# Mutating an antibody Fv against PhnA

The starting design was an antibody Fv modelled against PhnA, an alkylphosphonate utilization operon protein.

Target: MWSGDDAVQVVVYRLLSKLAMQDQLDMMYLEEETREWAEAGLVLVEIVRDSNGNILEEGDAVSIIKDLPVKGAGFTAKQGTTVKNIRMVLDDATHIQGRVNGTMIFLKTDFLKKL

Starting design: VH: QVQLVQSGAEVKKPGSSVKVSCKASGGSISDYTISWVRQAPGQGLEWMGWILLLLGITNYAQKFQGRVIITADESSNTAYMELNSLKSEDTAVYYCAKDIIEIERGDDYAGPTAFDIWGQGTMVTVSS VL: DIVLTQTPLSLPVSLGDQASISCRSSQSFEEDDDGDVLHWYLQKPGQSPKLLIYKVSNRASGVPDRFSGSGSGTDFTLKISRVEAEDLGVYFCSQIDEDMSITFGAGTKLELK

The two are predicted to dock like this:
């Protein structure tokens, strides 16, 4: 049975985890059951990496490393195309969002090179 | 032809919640981005959020973040929009709509573009 | 967020007139060499919206060729070469930003004089 104080602790724990504030997390005292509840709902921030392992972040530019047929869009994104101002996909570290040929696309990071 | 049929009109009290359904026929709901758009009486269109079930991705308008939950159930071929903590300003017709692009399994996907098929709308009235 | 400004808000016409509706975006994506993407919908009285034009100038299935769209950068136009009774209603422009969030213009009501 969870109390309102436990719920507040869970929210704080998840927020600190999302912000990567490890020092503050280490100082937090949670009972085992409350920690299990907090961790069960964590959306872990996975590091998004390009095809070479380089870290990708919001606003980066990337290059497409091979021709990519874009399912449903009726075009192929050509090798060498620059995609600027990329956005991260919530809960999916295997893709980023970018505009190609006027269309917003989910692009697999395995086929991208950070510029 | 894909068709979207929505649940019936609802009358709600302030502070309650509403869950509107949008059942697809003639195609699988997992093949499309499904968007929810509302229209207050005499007003314009206001986007609330969308779901792409195939990737398990949702996106919510900032105004509704924390109050709206968009889900879908592939087995019933139905999308849902739940709006919590209702206020009188939430009185509107709520539409679901599907994106023109059919999503196929693959590595790279088109995001939403434009909505070509709309449900008939669901009137939600919030009054004390 | 994108802001879409439609002009005029009300456009009275006679049947057979040419009509022109403007949509101006607060953002331009031209710097990415792909151009901007804008869509047009028509909502007839008591009906759901219907897609007319997608990606600036492409007519949706079943849309007559009297409808044409044009524009680039921040300025977009929908033209109707000869207005018919079934064209009456409210026209909305729409755009998608880089976070894949969707914005609608306030609408232009096409109505008989």
């Amino acid at each position: 049975m969870w109390s309102g104080d436990d719920a507040v602790q869970v929210v704080v724990y998840r927020l600190l985890s999302k912000l990567a504030m490890q020092d503050q997390l280490d100082m937090m005292y949670l009972e085992e059951e409350t920690r299990e509840w907090a961790e069960a709902g964590l959306v872990l921030v996975e590091i998004v990496r390009d095809s070479n392992g380089n870290i990708l972040e919001e606003g980066d530019a990337v290059s497409i490393i091979k021709d990519l047929p874009v399912k449903g869009a009726g075009f192929t994104a050509k090798q060498g195309t620059t995609v600027k101002n990329i956005r991260m996909v919530l809960d999916d570290a295997t893709h980023i969002q970018g505009r190609v040929n006027g269309t917003m696309i989910f692009l697999k990071t395995d086929f991208l090179k950070k510029l | 032809q894909v068709q979207l049929v929505q649940s019936g009109a609802e009358v709600k009290k302030p502070g309650s919640s509403v869950k509107v359904s949008c059942k697809a026929s003639g195609g699988s709901i997992s093949d499309y981005t499904i968007s929810w758009v509302r229209q207050a009486p005499g007003q314009g269109l206001e986007w609330m959020g969308w779901i792409l079930l195939l990737l398990g991705i949702t996106n919510y308008a900032q105004k509704f973040q924390g109050r709206v939950i968009i889900t879908a159930d592939e087995s019933s071929n139905t999308a849902y929009m739940e709006l919590n903590s209702l206020k009188s300003e939430d009185t509107a017709v709520y539409y679901c709509a599907k994106d023109i692009i059919e999503i196929e399994r693959g590595d790279d996907y088109a995001g939403p573009t434009a909505f070509d098929i709309w449900g008939q709308g669901t009137m939600v009235t919030v009054s004390s | 967020d994108i802001v879409l400004t439609q002009t005029p808000l009300s456009l009275p016409v006679s049947l057979g007139d040419q009509a022109s509706i403007s949509c101006r975006s607060s953002q331009s994506f031209e710097e990415d060499d792909d151009g901007d993407v804008l869509h047009w919908y028509l909502q007839k009285p008591g009906q759901s919206p219907k897609l007319l034009i997608y990606k600036v100038s492409n007519r949706a299935s079943g849309v007559p060729d009297r409808f044409s769209g044009s524009g680039s950068g921040t300025d977009f136009t929908l033209k109707i070469s000869r207005v018919e009774a079934e064209d009456l209603g409210v026209y909305f422009c729409s755009q998608i930003d880089e976070d894949m969030s969707i914005t609608f213009g306030a609408g232009t009501k096409l109505e008989l004089k």

H: and L: mark the binder's heavy and light chains, each numbered sequentially, and unprefixed residues are the target's. All structures and outcomes here are computed predictions, untested by experiment.

CDR-H3 lay against the target's strands, making backbone hydrogen bonds with Lys71, Met104 and Phe106. Side chains from CDR-H2, CDR-H3 and CDR-L3 gathered around Phe106, while CDR-L1 rested on Arg99, Asn101 and Gly102.

## Step 1: H:Arg105→Pro/H:Tyr109→Arg

In CDR-H3, H:Arg105 grazed Lys71, while H:Tyr109 lay against Phe106 and paired with its backbone. With both mutations, the predicted hold on the target loosened sharply. No reliable pose emerged to show which was responsible.

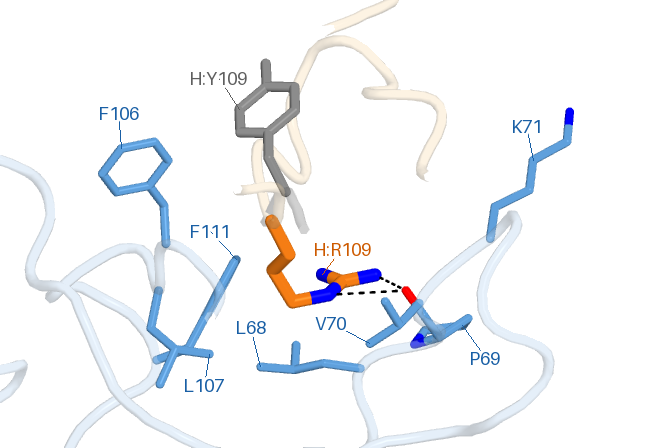
H:Tyr109→Arg near Lys71 and Phe106, with the old side chain gray, the new one orange and target residues blue. In every panel, a dashed line is a polar contact in that particular model; the discussion ignores those that don't recur across predictions.

## Step 2: H:Asp107→Tyr/L:Glu98→Val

H:Asp107 formed a salt bridge with Lys108, and L:Glu98 in CDR-L3 hydrogen-bonded to Asn85. The mutant likely ranked far below the running best as a binder. It could not be placed reliably, but losing either carboxylate may have mattered.

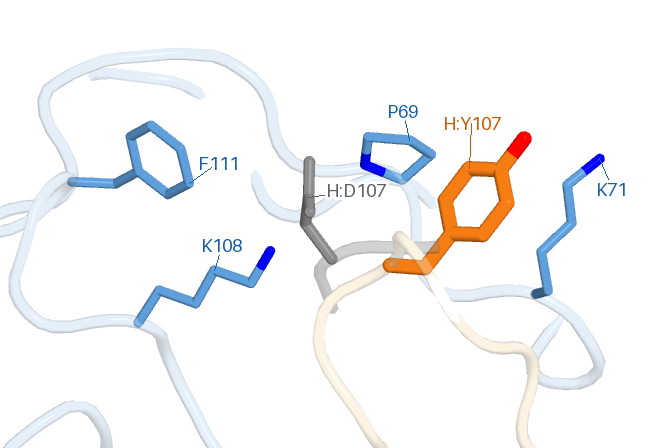
H:Asp107→Tyr near Lys108 and Phe111.

## Step 3: H:Tyr109→Ser

This mutation alone replaced the ring lying against Phe106. It rendered the binder far less potent in predicted binding, and no dependable pose remained. Serine can form the same backbone bonds, so the missing ring was the probable cause.

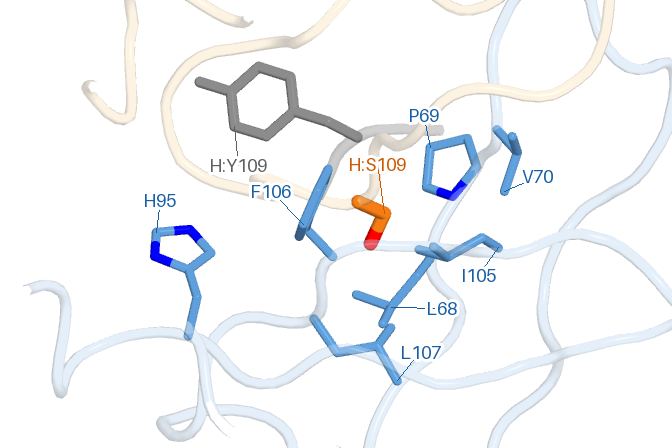
H:Tyr109→Ser near Val70 and Phe106.

## Step 4: L:Glu31→Met/L:Asp34→Glu

In CDR-L1, L:Glu31 brushed Lys84 and L:Asp34 hydrogen-bonded to the Asn101 backbone. In terms of predicted binding, the pair was neither a gain nor a loss, and the starting design was retained. In a shifted pose, L:Met31 reached Phe75 while L:Glu34 found no lasting partner, perhaps an even trade.

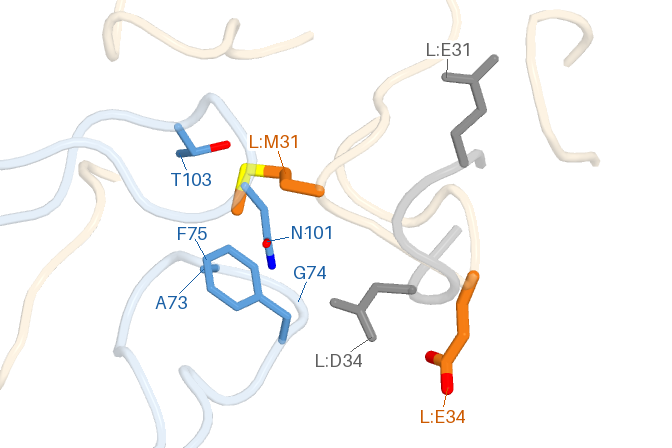
L:Glu31→Met/L:Asp34→Glu near Phe75 and Asn101, with the old binder overlaid on the new pose.

## Step 5: H:Asp108→Asn

H:Asp108 sat against Leu68 and Leu107, hydrogen-bonding to the backbones of Lys71 and Lys108. With asparagine, the modelled hold tightened, and this became the running best.

The pose shifted, and H:Asn108 kept those contacts while adding packing against Val70 and a hydrogen bond to the Pro69 backbone. A neutral amide probably suited these hydrophobic surroundings better, and unlike a carboxylate it can donate hydrogen bonds to backbone carbonyls.

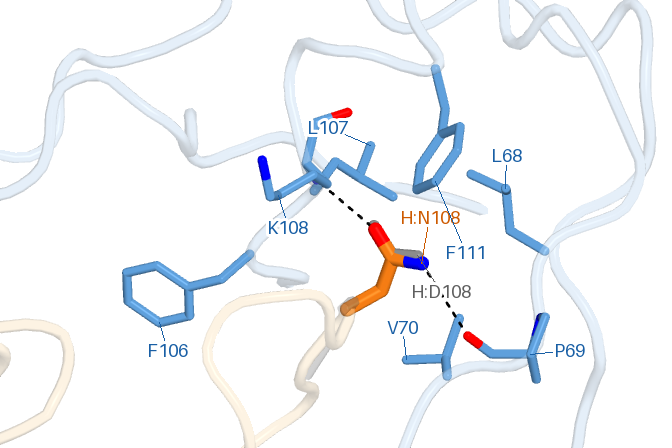
H:Asp108→Asn near Leu68, Pro69, Val70 and Leu107.

## Step 6: H:Glu102→Pro/L:Asp32→Thr

The H:Glu102 backbone hydrogen-bonded to Lys71, and L:Asp32 skimmed Gly74 and Phe75. The mutant was predicted to rank above the running best, and both mutations were carried forward.

H:Pro102 kept the bond and L:Thr32 only grazed Phe75, so contacts did not explain the gain. A stiffer CDR-H3 or less negative charge may have helped.

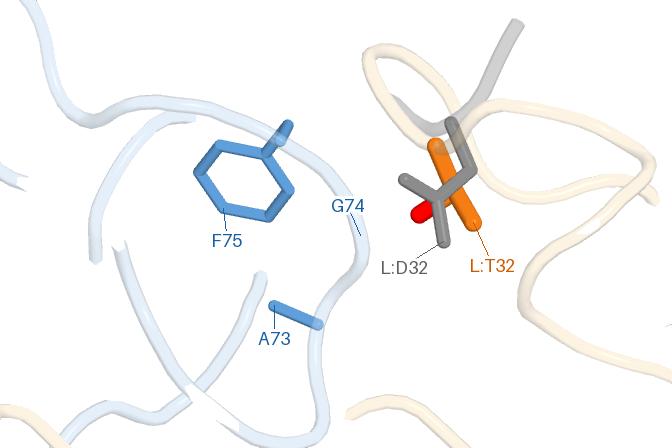
L:Asp32→Thr near Ala73, Gly74 and Phe75.

## Step 7: H:Tyr109→Ile/L:Asp33→Asn

H:Tyr109 rested on Phe106, and L:Asp33 lightly touched Gly74. The pair rendered the binder less potent in predicted binding. The pose moved, leaving L:Asn33 without a stable contact. H:Ile109 kept its backbone bond to Phe106 but lost the packing, suggesting that hydrophobicity alone could not replace a ring.

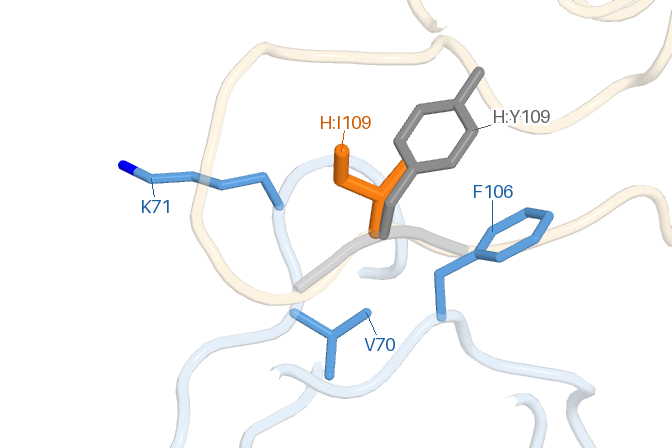
H:Tyr109→Ile near Val70, Lys71 and Phe106.

## Step 8: H:Leu55→Ile/H:Asn108→Glu

H:Leu55 in CDR-H2 leaned on His95, while H:Asn108 bonded to the Pro69 and Lys108 backbones. In terms of computed binding, the pair was a large step backward.

In an altered pose, H:Ile55 lost His95, and H:Glu108 stayed among the hydrophobic residues without the Pro69 bond. Returning a charge there was plausibly costly, though its effect was not isolated.

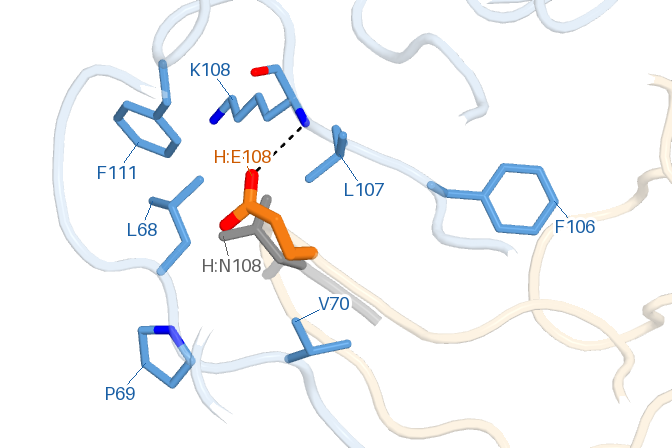
H:Asn108→Glu near Pro69, Leu107 and Phe111.

## Step 9: H:Asn108→Gly/L:Met100→Leu

H:Asn108 nestled against Leu68, Val70 and Leu107, and L:Met100 in CDR-L3 covered Met104, Ile105 and Phe106. With these mutations, the predicted hold loosened greatly. No trustworthy pose resulted. Glycine may have left a gap, or branched leucine may have fitted poorly.

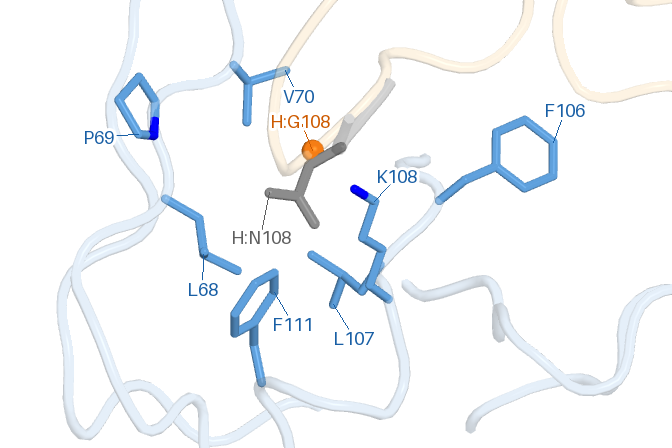
H:Asn108→Gly near Leu68, Val70 and Leu107.

## Step 10: L:Glu31→Arg/L:Asp33→Tyr

L:Glu31 had no persistent contact, and L:Asp33 only brushed Gly74. In the model, the mutant ranked above the running best as a binder and replaced it.

L:Tyr33 settled against Ala73, Phe75 and Thr103, while L:Arg31 remained free. H:Gly111 and H:Thr113 gained hydrogen bonds to the Ala73 and Gly72 backbones, respectively. The ring's packing offered one explanation, but the altered charge could also have contributed.

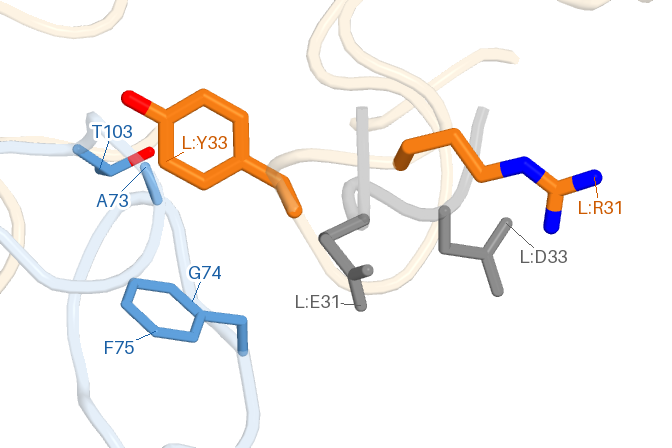
L:Glu31→Arg/L:Asp33→Tyr with Ala73, Phe75 and Thr103, the old binder overlaid on the new pose.

## Step 11: H:Pro112→His

H:Pro112 in CDR-H3 made only glancing contact with Gly72 and Ala73. Histidine rendered the binder far less potent in predicted binding, with no reliable pose. The proline may have mattered chiefly by shaping the loop.

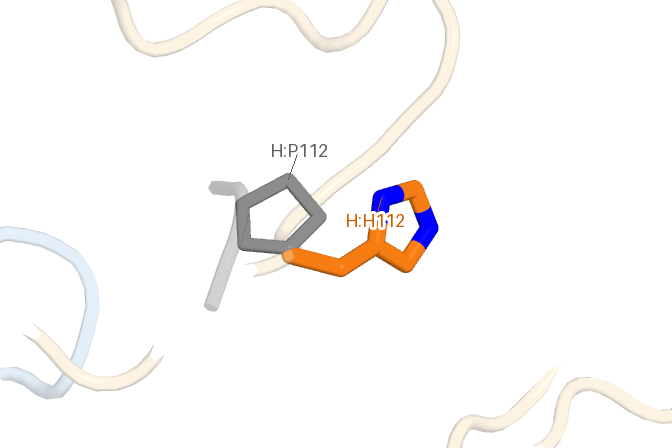
H:Pro112→His, with no target residue near enough to draw.

## Step 12: H:Tyr109→Phe/L:Thr32→Tyr

H:Tyr109 contacted Gly72 and Phe106, and L:Thr32 rested on Thr103. In terms of expected binding, the pair was about level with the running best and was not kept.

H:Phe109 preserved both the packing and the backbone bond with Phe106, while L:Tyr32 made only faint contacts. The hydroxyl of H:Tyr109 therefore seemed dispensable.

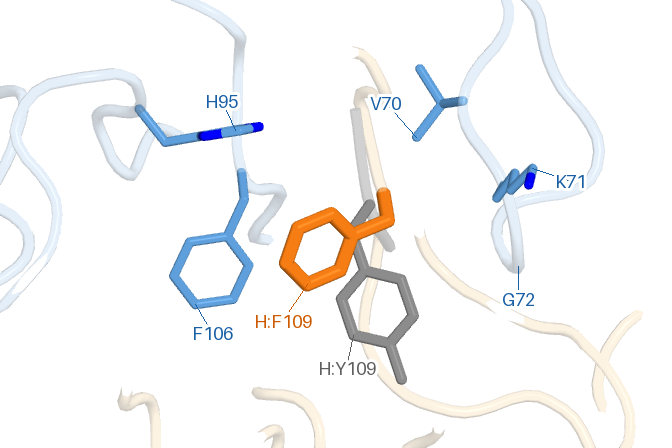
H:Tyr109→Phe near Lys71, Gly72 and Phe106.

## Step 13: H:Leu55→Trp/H:Ile57→Leu

In CDR-H2, H:Leu55 touched His95 and H:Ile57 touched Phe106. With both replaced, the computed hold loosened markedly. Both contacts survived, with H:Trp55 also reaching Asp92 and Phe106, and H:Leu57 reaching Val89, so the contacts did not explain the loss.

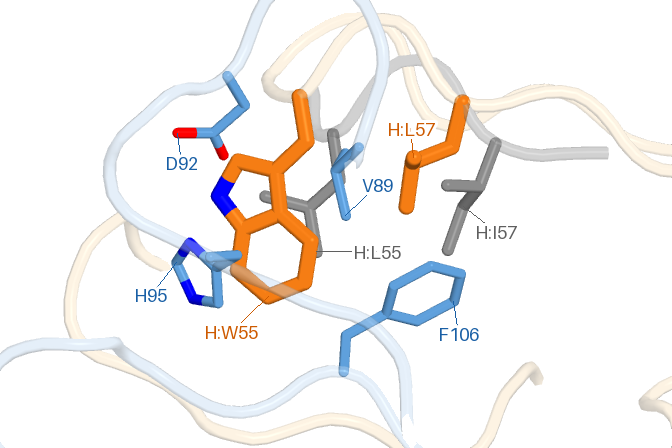
H:Leu55→Trp/H:Ile57→Leu near Val89, Asp92, His95 and Phe106.

## Step 14: H:Tyr109→Lys/L:Asp99→Asn

H:Tyr109 lay against Gly72 and Phe106, and L:Asp99 in CDR-L3 formed a salt bridge with Arg99. The mutant was predicted to rank far below the running best. H:Lys109 retained only the backbone bond, and L:Asn99 scarcely reached Arg99. Losing either the ring or the charge pair could have been responsible.

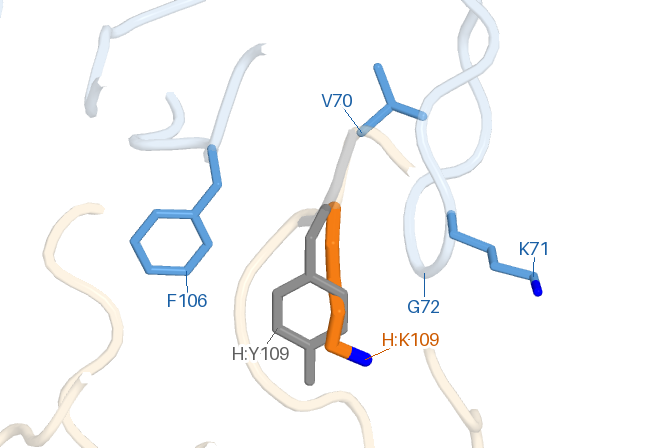
H:Tyr109→Lys near Gly72 and Phe106.

## Step 15: L:Asp34→Tyr/L:Asp99→Ala

L:Asp34 paired with the Gly74 backbone and touched Phe75, while L:Asp99 bridged to Arg99. In terms of predicted binding, the pair was a major setback.

L:Tyr34 lay against Ala73, Phe75 and Thr103 without the Gly74 bond, and L:Ala99 lost Arg99. The added packing apparently could not make up for the lost polar contacts.

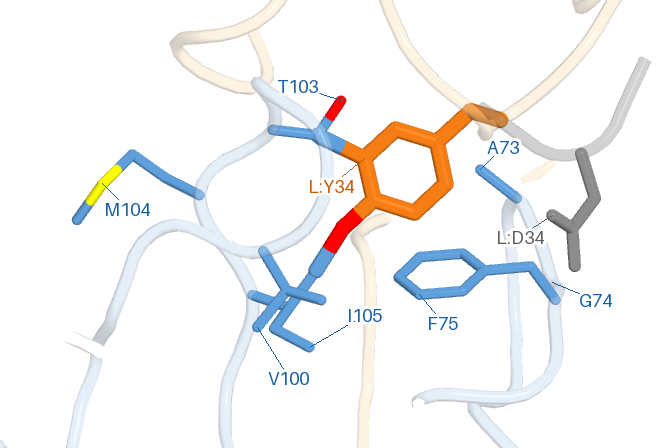
L:Asp34→Tyr near Gly74, Phe75 and Thr103, with the old binder overlaid on the new pose.

## The final design

The overall best came from step 10 and carried H:Glu102→Pro/H:Asp108→Asn/L:Glu31→Arg/L:Asp32→Thr/L:Asp33→Tyr. It was predicted to bind far better than the start, with a confidently modelled interface.

Final design: VH: QVQLVQSGAEVKKPGSSVKVSCKASGGSISDYTISWVRQAPGQGLEWMGWILLLLGITNYAQKFQGRVIITADESSNTAYMELNSLKSEDTAVYYCAKDIIPIERGDNYAGPTAFDIWGQGTMVTVSS VL: DIVLTQTPLSLPVSLGDQASISCRSSQSFERTYDGDVLHWYLQKPGQSPKLLIYKVSNRASGVPDRFSGSGSGTDFTLKISRVEAEDLGVYFCSQIDEDMSITFGAGTKLELK

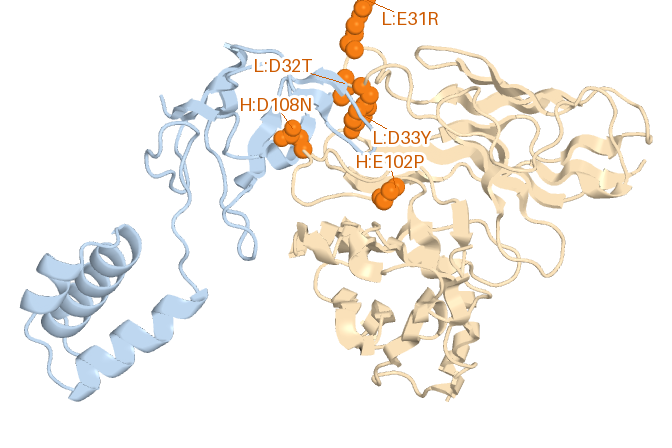
The final complex, with the target pale blue, the binder pale orange and mutated side chains as orange spheres.

## What this target wants from a binder

The predictions favored a CDR-H3 that paired its backbone with Lys71, Ala73 and Phe106. Within it, they preferred a neutral amide at H:108 beside Pro69 and Val70, an aromatic ring at H:109 against Phe106, and proline at H:112.

Paired mutations gave less certain support to proline at H:102, a less acidic CDR-L1 with tyrosine at L:33 against Phe75, aspartate at L:99 facing Arg99, and methionine at L:100 across Met104 to Phe106.

The predictions disfavored designs with an acid or glycine at H:108, a non-aromatic residue at H:109, or a neutral residue at L:99. Designs with larger rings at H:55 or L:34 also fared poorly, despite the extra packing.